The starting design is a 115-residue nanobody that sits against the helices of UPF0342 protein DCD97_07020, from a Bacillota bacterium, using its three CDR loops and part of its framework.

Target sequence: MNVYDYAHALSKAIRASSEYRDFKKALENLEKDSAAKEMLSDFRKNQWELQQQKLSGQEISSEQEQRLSRAWEIIKLNMVIKEYLETEYRFSVMLADIQKIIGEPLEEVAALEKEKTRPEQSQSEEQQKE

Starting nanobody: QVQLQESGGGLVQAGGSLRLSCAVSGIFILGVFLYWYRQAPGKQRELVAIINDEDETAYADSAKGRFTISRDNTKNTVYLQMDNLKPEDTAVYYCNAGNDLENYWGQGTQVTVSS

This is the structural model for those sequences.
């Protein structure tokens, strides 16, 4: 089995995982619930607007921060949204763990390239004083 | 556990360009807001650029037209392309990842723009 066969097998295993299936089910449940969708969308729009205010150099008042925090507390009481966010996080952690495993060979190469540029060659610099 | 590692900083002449990278581990960047901040000596940390989960972007006035934030979900990496650099862009640049539950910071990378 070559590297690409294993990559396809990994993709299949991800789709069979509880992390993927739970997230997919939570996303389907969110899609069916228009009130939950609107609530989450409105929160994210408010969050985005607050960040744009910060970018424009305006200070964020404690009242604005508290309003967003209170909205978030209300959103967490919605079980459809809660399951969506929790399953999204779990799936995201699994993907990051997989990416770290796949990335280990690249980290080894990068470390070797950094060692080539380290000043460990100060001995050869002293030899070049001539 | 979540780690953010910035790279790509350095010394550059005014008018030059740099591309910063932020490698994210411990969480996949799908569905999160990603940020670049900077802190010049003696100044407070300031927000420079944002990219949200739908790839919408926004920039501080000081960065508009010169800086571009982007991401690659397959590499779990966020970027800041900085063009036409000015001495006032000299700062430590930090990447930040936030979602509805968590907020994570990198250690920063130094950018120095000589006049």

Residues are numbered sequentially along each chain, without an antibody scheme. The binder's F33, Y35, L47, I50, N52 and A58 cover a helical face formed by target Q47, W48, Q51 and L55. Binder D53 and D100 form salt bridges with target R44, and CDR3 rests on target W72. In CDR1, I27 and F28 reach target Y89, S92 and L95. All structures here, and all verdicts on whether binding rises, falls or holds, are computed rather than measured.

Is binding diminished when the binder carries I50Q? Yes, it is predicted to fall sharply. The CDR2 isoleucine lies against target W48, Q51 and L55, and with glutamine the nanobody cannot be placed reliably. A polar amide is probably a poor substitute for hydrocarbon beside a tryptophan and a leucine. The start remains the working design.

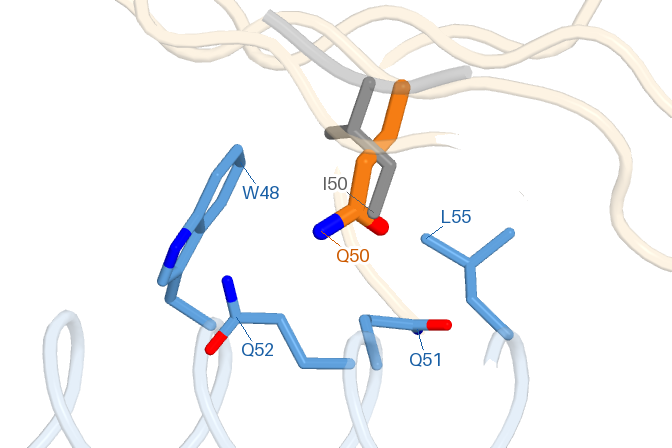
I50Q is shown with the old side chain in gray, the new one in orange, and target W48, Q51, Q52 and L55 in blue. Only one of the repeated predictions is pictured each time, with dashes for its possible hydrogen bonds; the text goes by what most predictions agree on, which may be fewer bonds.

Does I27D/D100N help, hurt or make no difference? It hurts predicted binding badly and is dropped. Binder I27 leans on target Y89, while binder D100 pairs with target R44 and touches W72. The variant has no dependable binding position. Putting a charge beside the tyrosine could be responsible, as could neutralizing the salt bridge.

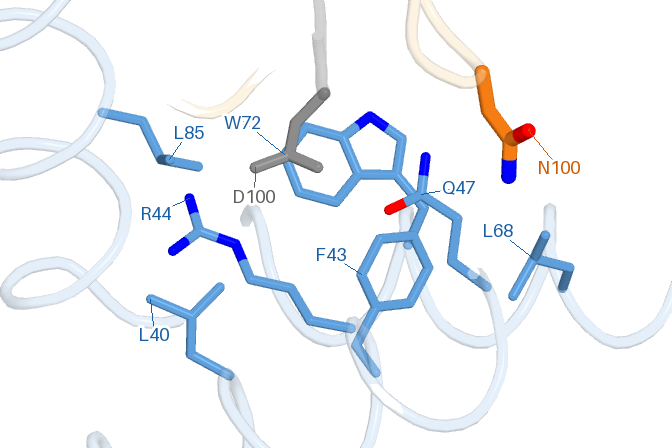
D100N, laid onto the earlier design's pose, appears among target F43, R44, Q47 and W72.

Suppose you need a binder at least as good as the working design: does G31K/A58V/D100Y clear that bar? Yes, it is predicted to surpass it. Binder K31 rests against target E88, which glycine only grazed. Binder V58 keeps alanine's contact with target W48 and adds Q52 and L55. Binder Y100 gives up the salt bridge but nestles among target L40, F43, R44, W72 and L85, with a backbone hydrogen bond to Q47. That largely hydrophobic patch plausibly suits a ring better than a carboxylate, although no mutation can be credited alone. All three are carried forward.

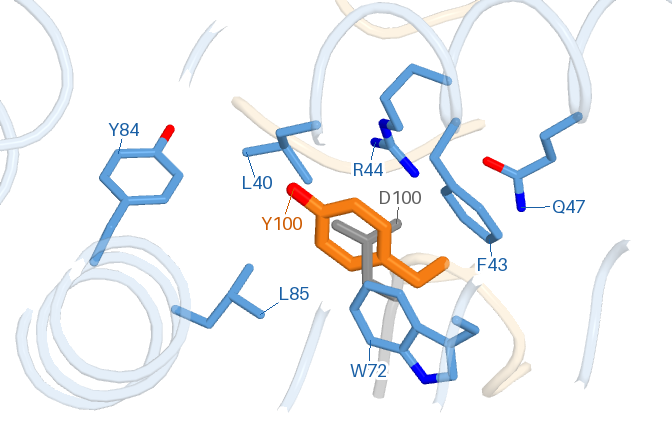
D100Y is shown with target L40, F43, R44, W72 and L85.

Does F33S/V58F weaken binding? Yes, severely in the prediction, so neither mutation is kept. Binder F33 lies on target R44, Q47 and W48, and binder V58 on target W48, Q52 and L55. After the change, no convincing complex emerges. Serine may leave a gap where the ring was, and phenylalanine may be too bulky at 58.

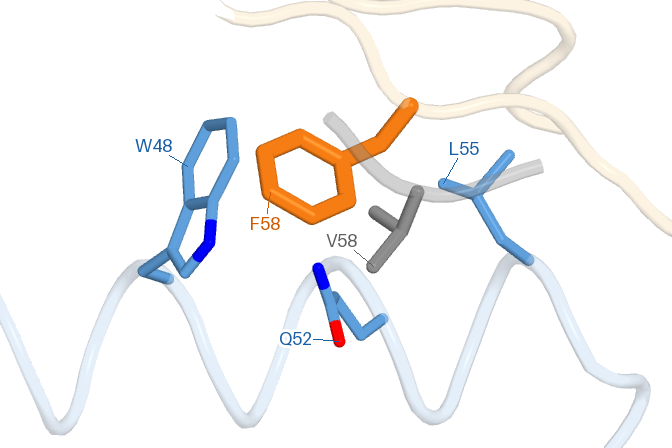
V58F is shown beside target W48, Q52 and L55.

How would you rate F28V/F33W: helpful, harmful or neutral? Helpful, by the calculation, and both mutations join the working design. Binder V28 retains the backbone hydrogen bond to target S92 and the packing against S92 and L95, while trading target Q99 for A96. Binder W33 stays on target Q47 and W48 but leaves R44, and binder Y100 loses its hydrogen bond to target Q47. The broader ring may cover its patch better, but the contacts offer no clear explanation for the gain.

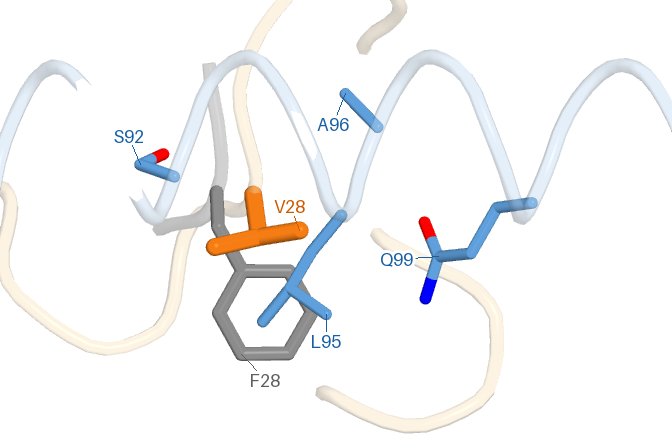
F28V is shown with target S92, L95, A96 and Q99.

Does K31G/N52L/Y100D measure up to the working design? No, its predicted binding falls far short, and it is discarded. The binder side chains being replaced all meet the target: K31 at E88, N52 at W48, and Y100 at F43 and W72. The variant's placement is too uncertain to read. Losing the ring at 100 is a plausible cost, but the start also has glycine at 31 and aspartate at 100, so N52L may matter too.

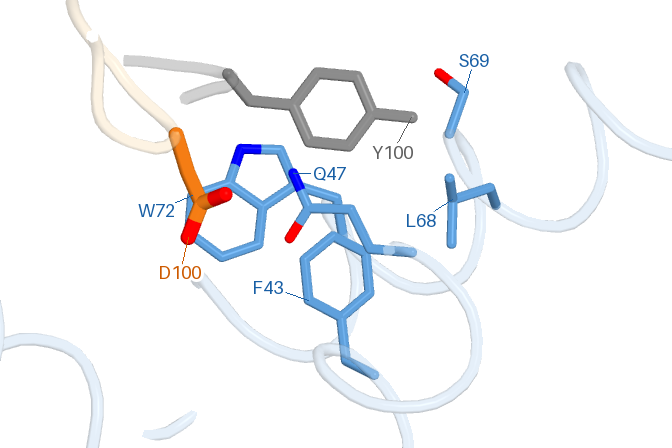
Y100D, laid onto the earlier design's pose, appears with target F43, Q47, L68 and W72.

Is binding diminished in the G26L/E102P design? Yes, it is computed to be weaker, and the working design stands. Binder G26 only skims target V93 and A96, whereas leucine reaches target L95. However, binder V28 loses its hydrogen bond to target S92 and its contact with A96, and proline at 102 gives up glutamate's contact with target Y89. Either removing a flexible glycine or adding a rigid proline could distort a loop.

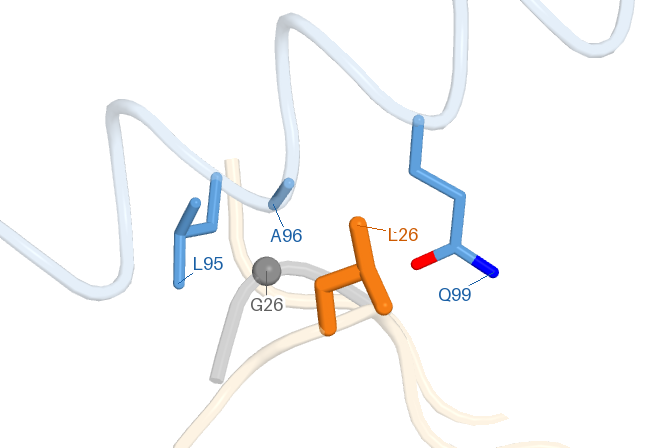
G26L is shown near target L95, A96 and Q99, with the old binder laid onto the new pose.

Is V58G a help, a hindrance or neither? A help: predicted binding improves, and glycine is adopted. Valine's packing against target W48, Q52 and L55 dwindles to a faint touch on W48 and L55. Meanwhile binder Y35 gains contact with target Q51, and binder I50 parts from target L55. This mutation comes alone, so the credit is its own. Removing the side chain may let its neighbors settle more comfortably on the helix.

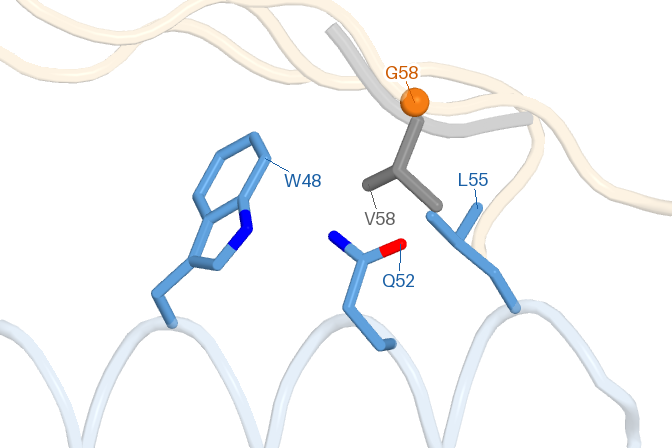
V58G is shown next to target W48, Q52 and L55.

Is G26D/L101I at least as good as the working design? Yes, it roughly matches it in predicted binding, but with no gain it is not adopted. At binder position 26, aspartate skims target V93 and A96 as glycine does. At 101, isoleucine takes over leucine's contact with target W72, as one might expect from similar hydrophobic side chains.

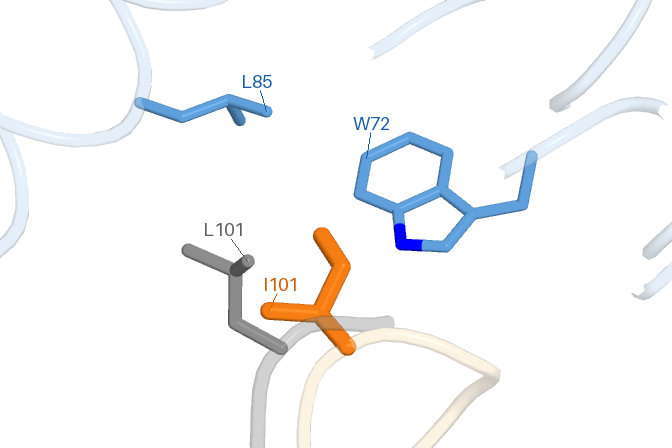
L101I is shown with target W72 and L85.

Does binding suffer with E56F/L101Y? No, it is predicted to stay about the same, and the working design is unchanged. Binder F56 touches target W48, as glutamate does, while tyrosine at 101 meets target L85 and E86 in place of leucine's W72. The added rings seem only to preserve or exchange contacts.

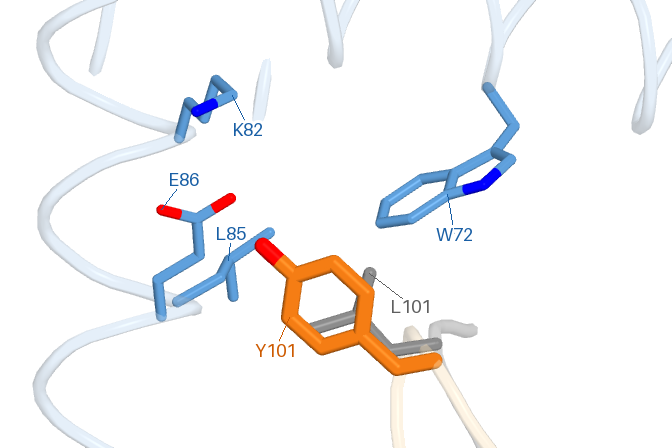
L101Y is shown among target W72, K82, L85 and E86.

Does Y59V/E102I help, hurt or leave things level? It helps in the prediction, and both mutations are kept. Binder position 59 hardly reaches target L55 with either side chain. E102 in CDR3 by now only brushes target Y89, whereas isoleucine packs against it, and framework D61 gains contact with target S56. A hydrophobic partner for the tyrosine ring is an appealing explanation, though an indirect effect of Y59V is also possible.

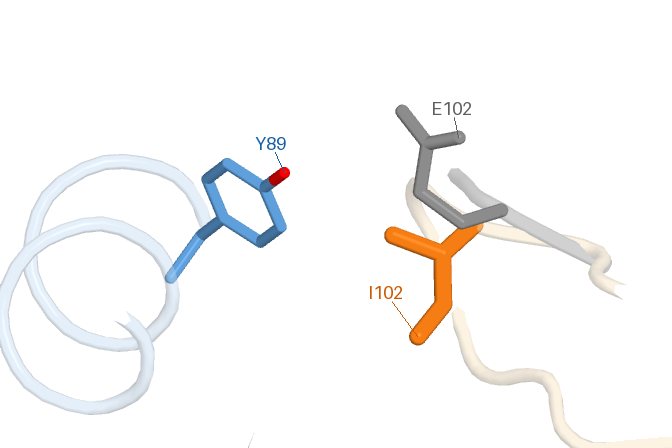
E102I is shown beside target Y89.

If the working design sets the bar, does I27E/Y35H clear it? No, it is predicted to miss by a wide margin and is set aside. Binder position 27 nearly loses touch with target Y89, as does binder position 35 with target Q51. Binder V28 also loses its hydrogen bond to target S92 and its packing on L95. Gains such as a salt bridge from binder K31 to target E88 do not compensate. Both designs with an acid at 27 fare badly, suggesting a preference for hydrocarbon there, but each carries a second mutation.

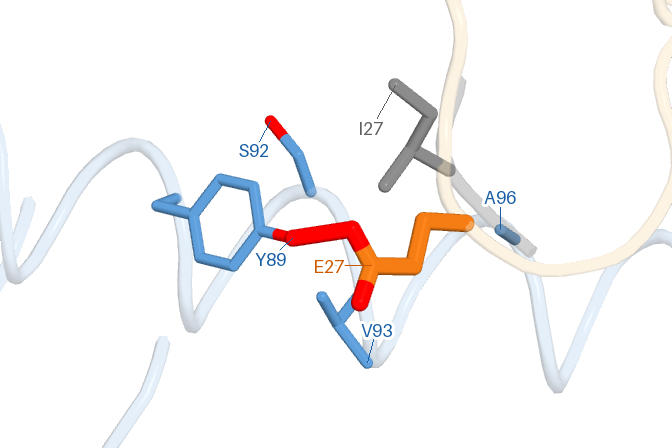
I27E is shown with target Y89, S92, V93 and A96.

Is binding reduced by Y35E/E56Q/Y100F? No, modelled binding is about level, and none of the three is carried forward. Binder E35 hydrogen-bonds to target Q51 where tyrosine packed against it, and binder Q56 stays on target W48. Binder F100 holds target W72 and L85 but lets go of L40 and F43. The ring at 100 appears to matter more than its hydroxyl.

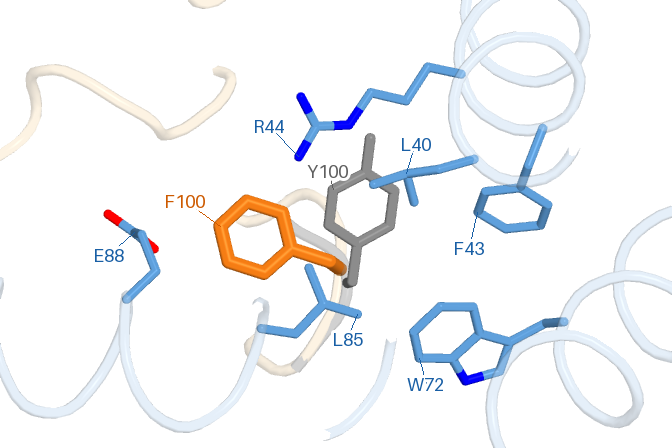
Y100F is shown among target L40, F43, W72 and L85.

What is your rating of W33H: helpful, harmful or neutral? Very harmful to predicted binding, so tryptophan stays. It spans target Q47 and W48, whereas histidine scarcely reaches Q47 and loses W48. Binder Y35 and L47 also come away from target Q51. Since phenylalanine and tryptophan both cover this spot, it seems to need a large hydrophobic ring, which the smaller, more polar histidine cannot supply.

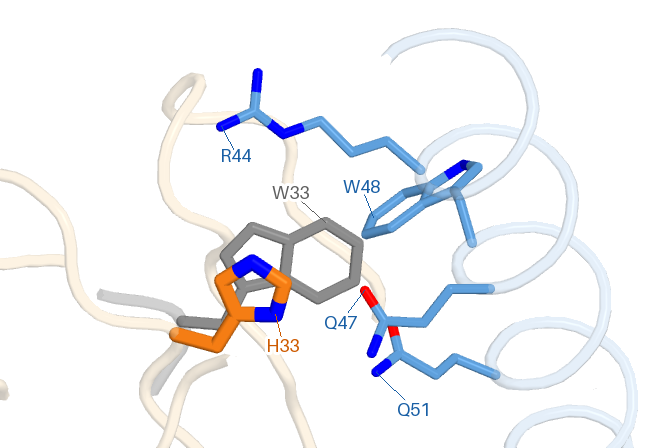
W33H is shown with target R44, Q47, W48 and Q51.

Can E56D hold its own against the working design? Yes, the two are computed to be about equal, and glutamate is retained. The shorter acid has the same charge and still touches target W48, so side-chain length seems to matter little at this CDR2 position.

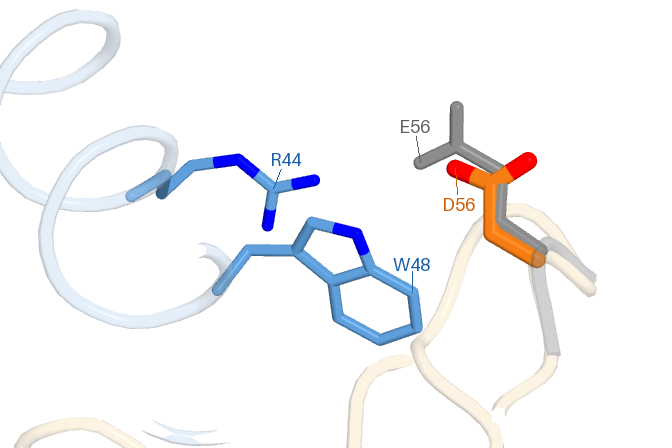
E56D is shown near target R44 and W48.

Does V28H diminish binding? No, predicted binding is essentially unchanged, and valine remains. Histidine keeps the backbone hydrogen bond to target S92 and the packing on S92 and L95, but loses A96. It adds a backbone-to-backbone bond with S92, while binder N73 and T74 gain backbone hydrogen bonds to target Q99. Such bonds may bring little net benefit because they replace bonds to water.

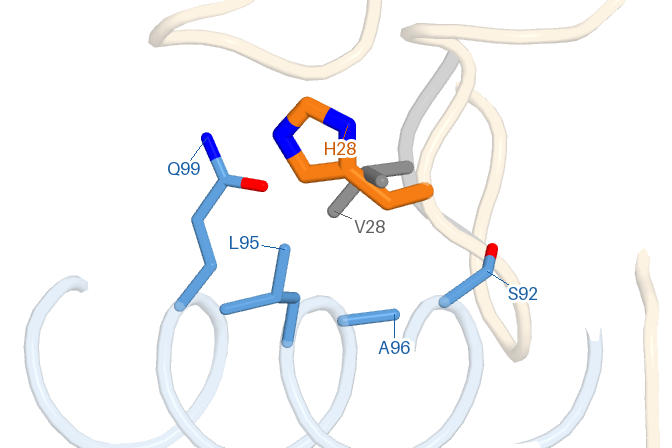
V28H is shown alongside target S92, L95, A96 and Q99.

Taken alone, does E56Q help, hurt or do neither? Neither, according to the prediction, so it is not taken up. Glutamine lies against target W48 just as glutamate does, suggesting that this contact does not depend on charge.

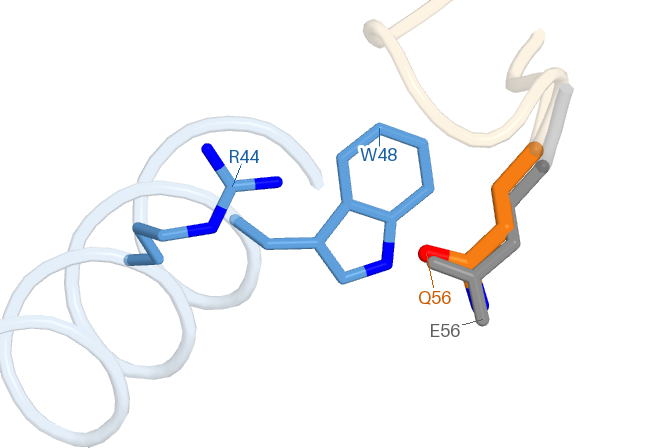
E56Q is shown with target R44 and W48.

The best design overall is the working design carrying F28V/G31K/F33W/A58G/Y59V/D100Y/E102I. It is predicted to bind far better than the start, and its interface is modelled with confidence.

Final nanobody: QVQLQESGGGLVQAGGSLRLSCAVSGIVILKVWLYWYRQAPGKQRELVAIINDEDETGVADSAKGRFTISRDNTKNTVYLQMDNLKPEDTAVYYCNAGNYLINYWGQGTQVTVSS

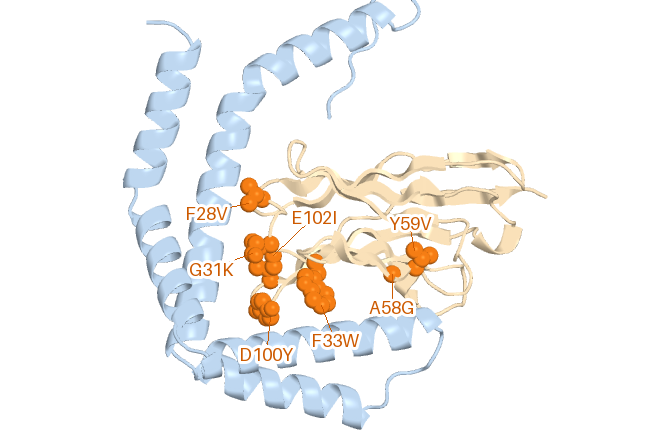
The whole final complex is shown with the target in pale blue, the binder in pale orange, and side chains that differ from the start as orange spheres.

Against this target, the predictions favor hydrophobic cover for the helical face around W48. The clearest evidence, from single mutations, supports a large hydrophobic ring at binder position 33, isoleucine over glutamine at 50, and glycine over valine at 58. Combined mutations suggest an aromatic ring at binder position 100 for target W72 and L85, and hydrophobic side chains at 27 and 102 for target Y89. Around these, binder D53 and E54 form salt bridges with target R44, binder K31 meets target E88, and binder position 28 keeps a backbone hydrogen bond to target S92 with phenylalanine, valine or histidine.

Binder positions 56 and 101 tolerate every replacement tried, and 35 can engage target Q51 by packing or by hydrogen bonding. The predictions argue against small or polar residues at 33 and a polar one at 50. Less certainly, they also disfavor acids at 27, aspartate or asparagine at 100, a bulky ring at 58 and proline at 102.